A tryptophan in one of the target's strands is the landmark of this site, with helices on one side and aliphatic and charged side chains nearby. The target is an archaeal biotin–[acetyl-CoA-carboxylase] ligase, and the binder is a nanobody, numbered sequentially along its chain. All structures and outcomes here come from computation, not measurement.

Target: MKFEIRRYKEVESTNDVAKELAMEGASEGTTVIAEKQTKGRGRYGKQWISPEGGVYLSIVLRPKIDPEESPKITFIAGVAVAKAIRELYNIDAKIKWPNDVLIREKKVCGILTEIKVTDLVNFVILGIGINANVKVEEFPREIREGATSLMKEVGKEIDIDKLIDKVLKNIEFYYSIFKKDGFDRILQEWSKLSATLWRKVRITTKSGTVEGTAIGIDKNGSLIVETSERKIERVIAGECFHL

Starting nanobody: QVQLVESGGGLVQAGDSLRLSCAASGRTDSIYFMAWFRQAPGKEREFVAAILWSFDVTYYADSVRGRFTISKDNAKNTVNLRMNSLKSEDTAIYYCAALEFTLRKGLPIEEIYLYWGQGTQVTVSS

Backbone model:
């Protein structure tokens, strides 16, 4: 896969720009990068705060997968970003299921995948937001305490272009492994980087709350939770809170 | 079906060491994790240690890190918990658990089985 970079100073959302390009036939690897987003999105209608200094990018992917396999793309991105941070800055970046990268329990990266389905997955928009040189103290009060930035953790301004290059190279690497050999190696790497496995968790889903110990990830990326009743529950999607 | 049998519990004094073993028998080819939990009287069951079977990746609760070591013996399908520098707070029934994922050919979803042993008592006297 070859990346074709489309750079913008400001957009509403890089996912929206990438989706429009994909609807117009943009090839796999078309990558939208913006310096700022005015309507950045997180999961479940939440906002991703996107001031200048962060990394905001979206990649058009065209994997030959069924819709229920789309969470696997989120796992690829999590591994790619966590490894990039570890390799560039020697910082213990970990992944919170399903789509967050943490440093010392604070969110530094959010990942949002969106899909277009006809009969099969037509395309995936892989959105990645990284708090690179952002001032987290200027974030809304509600999210400030749970957030960090690479600049804060490294102690100096970081080279954004070097970070983007490393993230994209890691995505290419793990995406090609996924296409050739399937999800198992991605899951292996994810497990080594997990902040969630063997932790007490509460997960809010559309149907309610699941609480217990995270004990595994299944072949499609669902979280396996052992509840207090010596039972297991398989959670396909939800908002995970580490307890 | 997997069956788990714990052994090695007993009464020891604070500062002592103890080794627990958990032998898995039956259909063990698809074991993904093996783990130890413990439950003290009047308290909730808590995680102690786990091992990712295929890759020897280990996990520990903060309360035991540095004192306890989980290891495996693939030839015997056995997981061991070596407990050093025992404290009275370590007194509990220790349970072995095994998580098995089985993917049958032609099925779209993994079958997931969680097995528990009957437990072994560890008592640490001061």
């Amino acid at each position: 896969m070859k990346f074709e970079i489309r750079r913008y100073k400001e957009v509403e959302s890089t996912n929206d720009v990438a989706k429009e390009l994909a609807m117009e036939g943009a090839s796999e690897g078309t990558t939208v990068i913006a310096e700022k987003q005015t309507k950045g999105r997180g999961r479940y209608g939440k906002q991703w705060i996107s001031p200048e200094g962060g990394v905001y990018l979206s990649i058009v992917l065209r994997p030959k997968i069924d819709p229920e396999e789309s969470p696997k793309i989120t796992f690829i991105a999590g591994v790619a970003v966590a490894k990039a941070i570890r390799e560039l800055y020697n910082i213990d970046a970990k992944i919170k299921w399903p789509n967050d990268v943490l440093i010392r329990e604070k969110k530094v990266c959010g990942i949002l995948t969106e899909i277009k389905v006809t009969d099969l997955v037509n395309f995936v928009i892989l959105g990645i937001g990284i708090n690179a040189n952002v001032k987290v103290e200027e974030f809304p009060r509600e999210i400030r305490e749970g957030a960090t930035s690479l600049m804060k953790e490294v102690g100096k301004e970081i080279d954004i272009d070097k970070l983007i290059d490393k993230v994209l190279k890691n995505i290419e690497f793990y995406y090609s492994i996924f296409k050739k050999d399937g999800f198992d190696r991605i899951l292996q790497e994810w497990s080594k980087l997990s902040a969630t496995l063997w932790r007490k968790v509460r997960i809010t889903t559309k149907s309610g709350t699941v609480e217990g110990t995270a004990i595994g990830i299944d072949k499609n990326g669902s979280l396996i939770v052992e509840t207090s009743e010596r039972k297991i529950e398989r959670v396909i999607a939800g908002e995970c809170f580490h307890l | 079906q997997v069956q788990l049998v714990e052994s090695g519990g007993g009464l020891v004094q604070a500062g002592d060491s103890l080794r627990l073993s958990c032998a898995a028998s039956g259909r063990t080819d698809s074991i993904y994790f093996m783990a130890w939990f413990r439950q003290a009287p009047g308290k909730e069951r808590e995680f102690v240690a786990a091992i990712l079977w295929s890759f020897d990746v280990t996990y520990y609760a903060d309360s035991v890190r540095g004192r306890f070591t989980i290891s495996k013996d693939n030839a015997k399908n056995t997981v061991n918990l070596r407990m050093n520098s025992l404290k009275s707070e370590d007194t509990a029934i220790y349970y072995c658990a095994a998580l098995e994922f089985t993917l049958r050919k032609g099925l779209p979803i993994e079958e997931i089985y969680l097995y528990w042993g009957q437990g072994t008592q560890v008592t640490v006297s001061s």

At the outset, the nanobody's Phe33, Ala35, Phe37, Phe47, Ala50 and Tyr59 surround the target's Trp198. CDR2 meets the helical region, while CDR3 reaches from the target's Ile215 to Arg234.

## Candidate 1: two CDR2 positions

In silico, L52M/S54K should raise affinity for the target. Neither original residue holds a steady contact. Met52 now rests against the target's Ser191, perhaps because its unbranched side chain reaches farther, while Lys54 finds no consistent partner in this model. The two effects cannot be separated, and the pair becomes the running best.

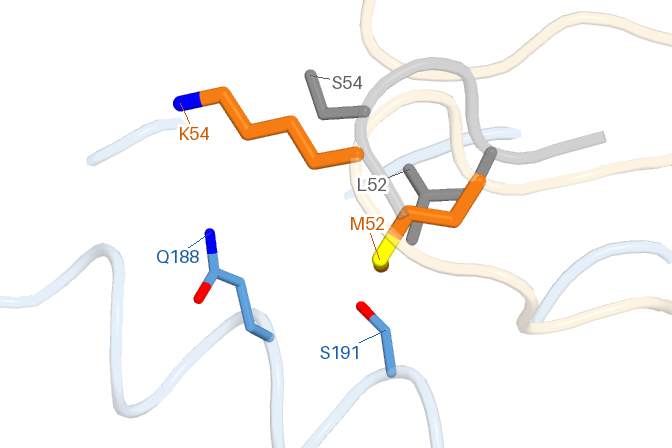
L52M/S54K near the target's Gln188 and Ser191, with old side chains gray, new ones orange and target residues blue. Dashes in these pictures mark polar contacts in a single prediction; the discussion ignores those that don't recur across predictions.

## Candidate 2: a CDR3 glutamate

For E110Y, the model expects binding to fall. The binder's Glu110 hydrogen-bonds to the backbone of the target's Lys219 and, through its own backbone, to Arg234. Tyrosine still leans on Lys219 but loses these bonds, which apparently matter more than relieving the like-charge approach to the target's Asp218. Glu110 stays.

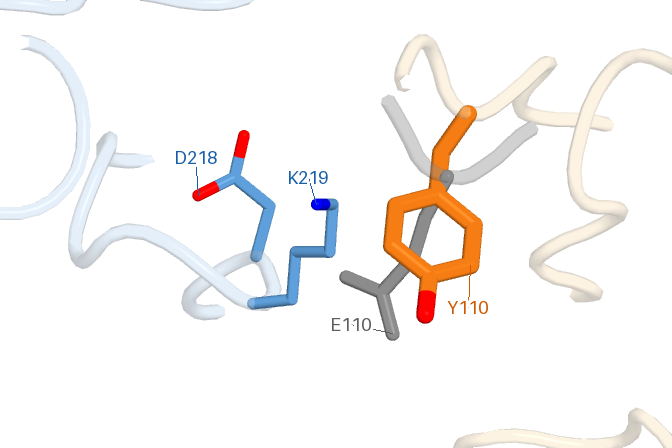
E110Y beside the target's Asp218 and Lys219.

## Candidate 3: serines in CDR1 and CDR3

With A35S/I112S, predicted binding holds steady. Ser35 touches the target's Trp198 as alanine does. Ser112 gives up isoleucine's contact with the target's Arg234 and only grazes Ile224 and Ile232. New contacts from the binder's Leu99, Leu114 and Trp116 may compensate. Neither serine is kept.

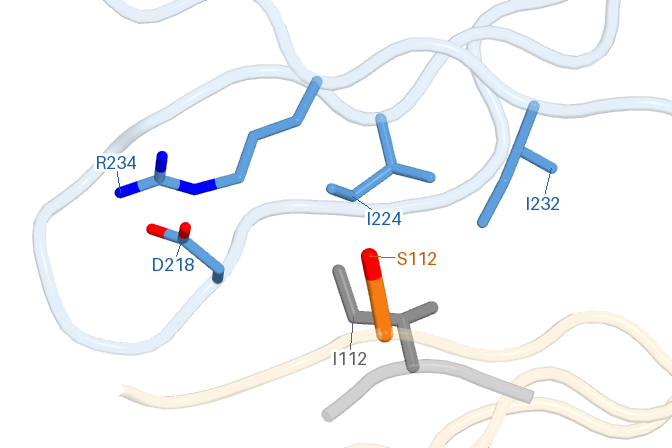
I112S with the target's Asp218, Ile224, Ile232 and Arg234.

## Candidate 4: positions 59 and 110

Y59I/E110Y is predicted to impair binding severely. In CDR2, Ile59 preserves contact with the target's Leu197 and Trp198 but has no hydroxyl to bond to the Ser191 backbone. Tyr110 again forfeits glutamate's hydrogen bonds. The decline exceeds that of E110Y alone, suggesting that Tyr59 makes its own contribution. The pair is discarded.

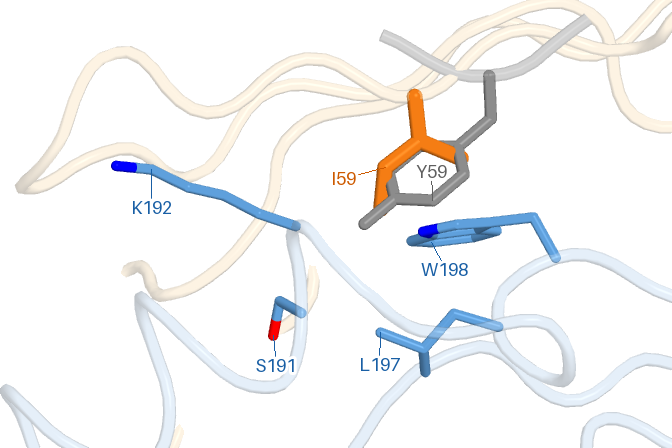
Y59I among the target's Ser191, Lys192, Leu197 and Trp198.

## Candidate 5: a CDR3 leucine

Once L103F is introduced, binding is expected to decrease sharply relative to the running best. The binder's Leu103 merely brushes the target's Lys219, yet the variant cannot be placed reliably on the target. A rigid ring may be hard to accommodate here, though the contacts do not establish why. Leu103 remains.

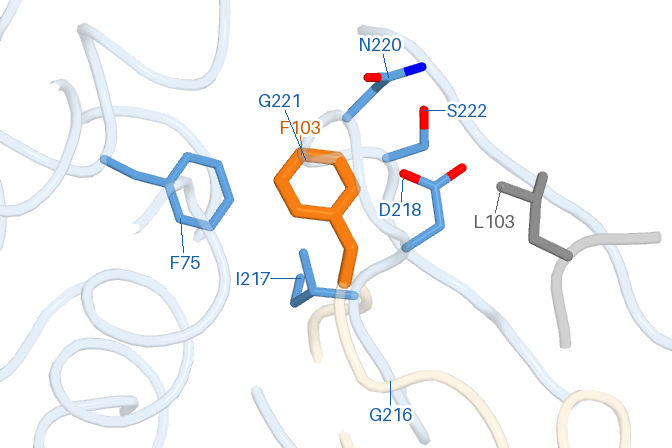
L103F overlaid on the earlier design's pose, near the target's Ile217, Asp218 and Asn220.

## Candidate 6: positions 55 and 99

The modelled binding of F55L/L99V is much weaker than that of the running best. Phe55 in CDR2 normally lies against the target's Gln188, and Leu99 in CDR3 against Ile215. Both replacements are smaller and might leave gaps, but no dependable complex emerges to show which matters. Neither is adopted.

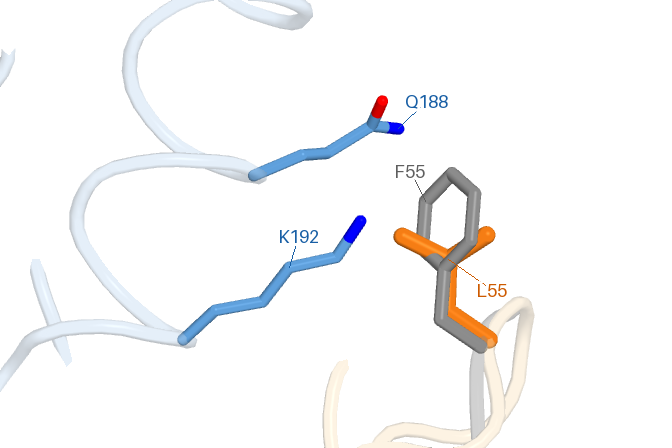
F55L overlaid on the earlier design's pose, with the target's Gln188 and Lys192.

## Candidate 7: a CDR1 phenylalanine

In silico, F33S should raise affinity. The binder's Phe33 presses against the target's Trp198, whereas serine only skims Trp198 and Ile215. The contacts do not explain the gain; one possibility is that the phenyl ring crowds an already well-enclosed tryptophan. Ser33 joins the running best.

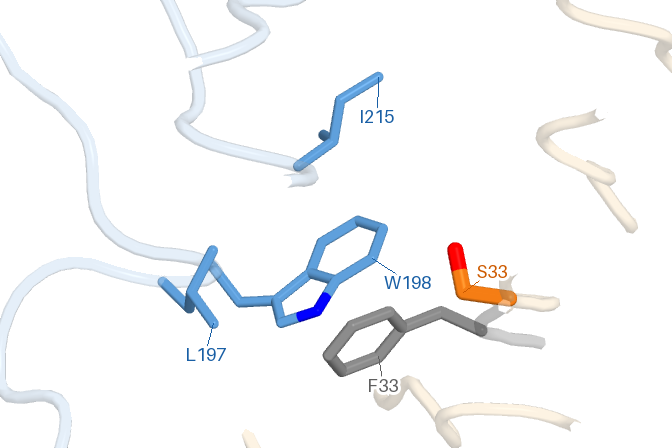
F33S beside the target's Leu197, Trp198 and Ile215.

## Candidate 8: β-branched side chains

For F55I/L99T, the model expects binding to fall steeply. The binder positions facing the target's Gln188 and Ile215 both become smaller and β-branched, and threonine brings a hydroxyl to a nonpolar contact. The binding mode again becomes uncertain, suggesting that at least one original side chain is needed. Both originals stay.

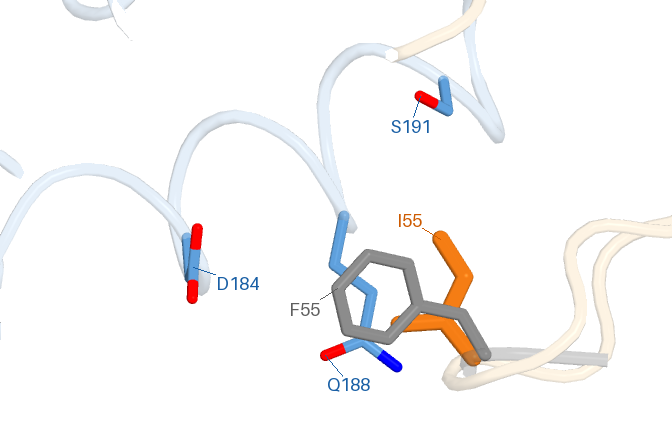
F55I overlaid on the earlier design's pose, near the target's Asp184, Gln188 and Ser191.

## Candidate 9: neighbors in CDR1

With Y32N/S33T, predicted binding drops markedly. The binder's Tyr32 covers the target's Gly216 and hydrogen-bonds to the Ile217 backbone. Asparagine lacks that broad ring, and threonine adds a branch near Trp198. Either could be responsible, as the variant yields no trustworthy arrangement to inspect. The running best is unchanged.

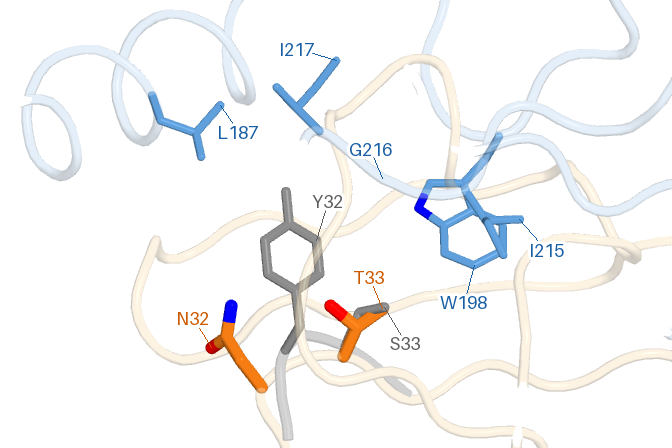
Y32N/S33T overlaid on the earlier design's pose, with the target's Trp198, Gly216 and Ile217.

## Candidate 10: the ring at position 32

Y32F probably makes no difference to binding, by the model's estimate. The binder's Phe32 loses the hydrogen bond to the target's Ile217, but still covers Gly216 and also meets Leu187. The hydroxyl thus seems dispensable when the ring remains. With no gain, tyrosine is retained.

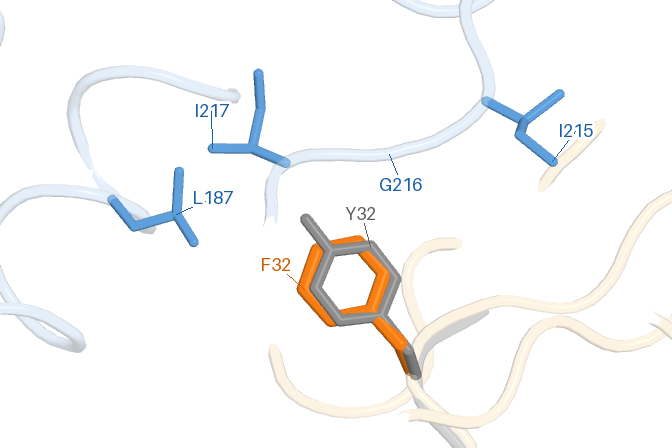
Y32F among the target's Leu187, Ile215, Gly216 and Ile217.

## Candidate 11: a CDR3 proline

With P108R in place, binding is expected to stay level with the running best. Proline lightly touches the target's Lys219; arginine bonds to that residue through its backbone and forms salt bridges with the target's Asp66 and Glu68. Such pairs may repay little more than the cost of shedding water and immobilizing a long side chain. Pro108 stays.

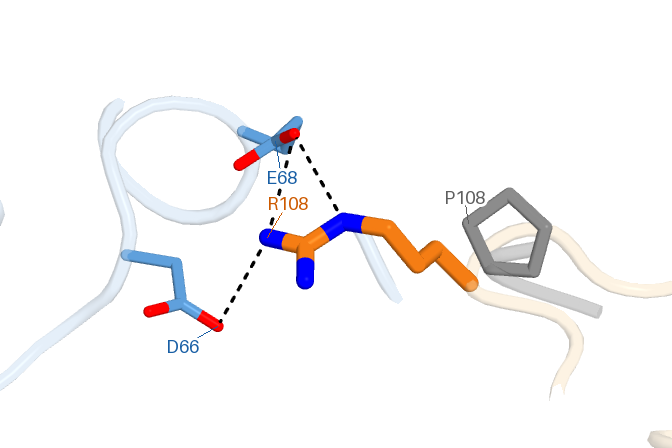
P108R with the target's Asp66 and Glu68.

## Candidate 12: positions 54 and 108

For K54R/P108W, computed binding is far weaker than that of the running best. By this stage, the binder's Lys54 forms a salt bridge with the target's Asp184. Arginine preserves the charge but changes its geometry, while tryptophan puts a bulky ring system where proline grazes the target's Lys219. No credible complex results, so the cause is unresolved. Both are dropped.

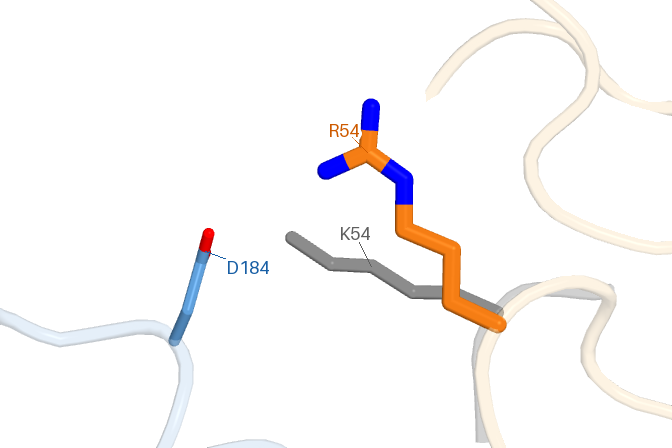
K54R overlaid on the earlier design's pose, beside the target's Asp184.

## Candidate 13: aliphatic replacements

In silico, V57I/I109L should raise affinity. In CDR2, Ile57 keeps valine's contact with the target's Lys192 and extends to Ser191. In CDR3, Leu109 lies along the target's Arg234, as isoleucine does. A closer fit against the hydrocarbon portions of these polar residues is plausible, although neither replacement is tested alone. Both enter the running best.

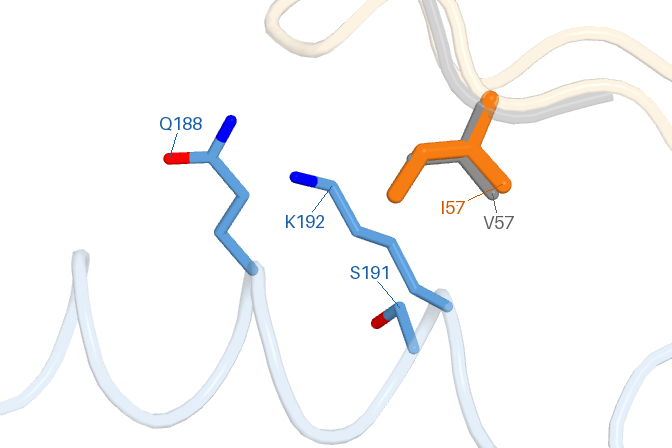
V57I near the target's Gln188, Ser191 and Lys192.

## Candidate 14: two CDR3 leucines

For L103K/L109Y, the model expects binding to hold. Lys103 abandons leucine's faint contact with the target's Lys219, while Tyr109 keeps Arg234 and adds Asn220. A backbone hydrogen bond from the binder's Pro108 to Lys219 disappears, so gains and losses may cancel. The leucines are retained.

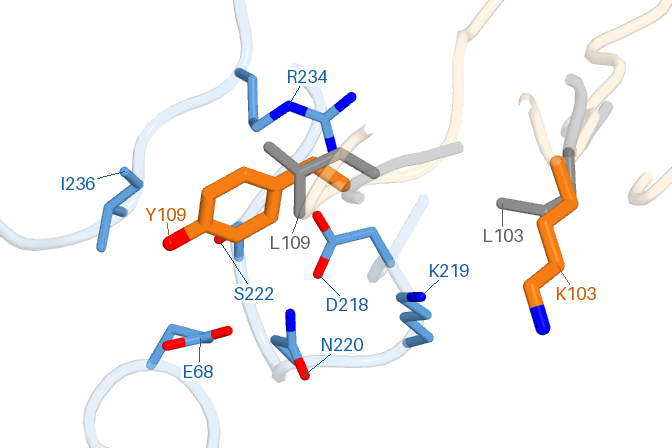
L103K/L109Y near the target's Asp218, Lys219, Asn220 and Arg234.

## Candidate 15: positions 59 and 109

With Y59L/L109N, predicted binding drops heavily, and the model finds no convincing placement. The binder's Leu59 cannot supply tyrosine's hydrogen bond to the target's Ser191, and Asn109 offers less nonpolar surface to Arg234. Either loss could contribute, and neither replacement is carried forward.

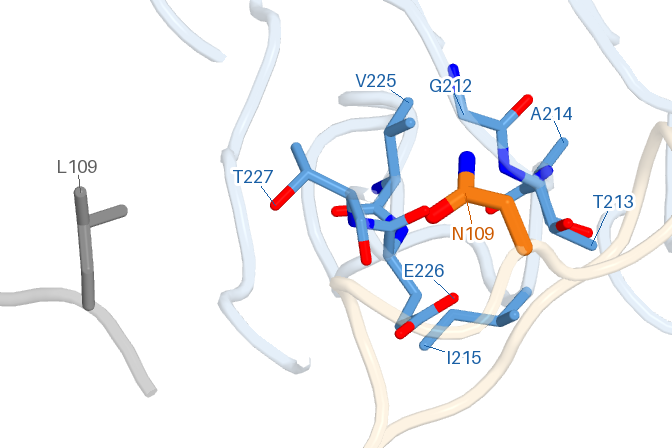
L109N overlaid on the earlier design's pose, with the target's Thr213, Ile215 and Glu226.

## Candidate 16: positions 59 and 112

Y59I/I112P is predicted to impair binding. The binder's Ile59 still meets the target's Trp198 but loses Leu197 and the Ser191 hydrogen bond. Pro112 retains the target's Ile224 and Ile232 but leaves Arg234, and neighboring CDR3 contacts shift. The result fits a preference for Tyr59, though proline may share the blame. The pair is set aside.

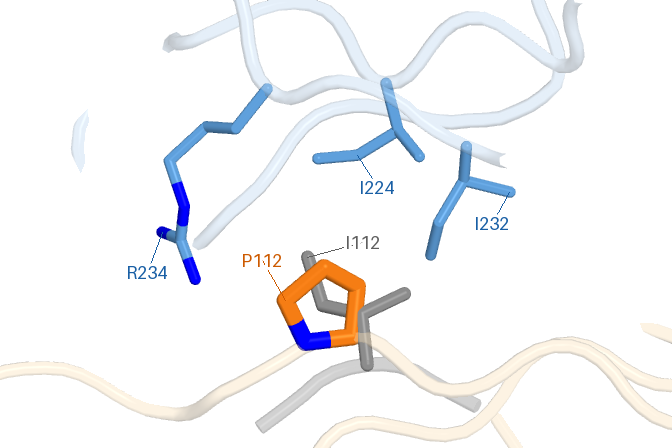
I112P with the target's Ile224, Ile232 and Arg234.

## The resulting design

Candidate 13 is the best overall, combining F33S/L52M/S54K/V57I/I109L. Its interface is confidently modelled, and its predicted binding is far stronger than that of the starting nanobody.

Final nanobody: QVQLVESGGGLVQAGDSLRLSCAASGRTDSIYSMAWFRQAPGKEREFVAAIMWKFDITYYADSVRGRFTISKDNAKNTVNLRMNSLKSEDTAIYYCAALEFTLRKGLPLEEIYLYWGQGTQVTVSS

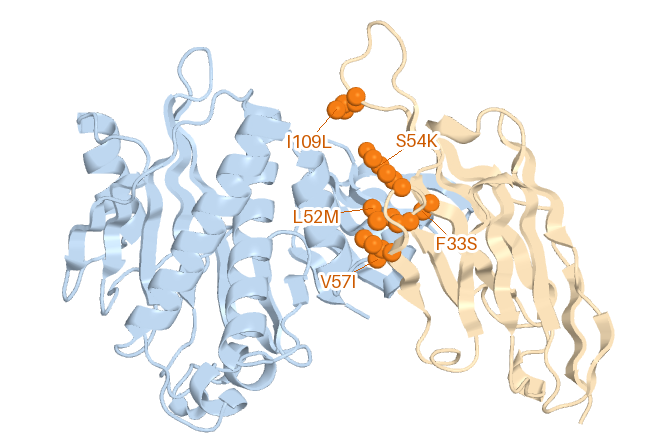
The final complex, with the target pale blue, the binder pale orange and side chains that differ from the start as orange spheres.

## What the target asks of a binder

The predictions favor enclosing the target's Trp198 with the binder's Phe37, Phe47, Ala35, Ala50 and Tyr59, while a small serine at position 33 does better than phenylalanine. Along the helical region, they favor Met52, Phe55 and Ile57 against the target's Gln188, Ser191 and Lys192, with Lys54 opposite Asp184, though these preferences rest on paired replacements.

Hydrogen bonds to the target's backbone also appear valuable, from Tyr59 to Ser191 and from Glu110 to Lys219. The binder's position 32 accepts either tyrosine or phenylalanine. In CDR3, the favored design keeps Leu99 against the target's Ile215 and nonpolar Leu109 and Ile112 against Arg234, although the latter positions tolerate some variation.

The models argue against Tyr110, Phe103, aliphatic replacements for Tyr59, and shrinking positions 55 and 99 together. Extra salt bridges from position 108 bring no predicted benefit.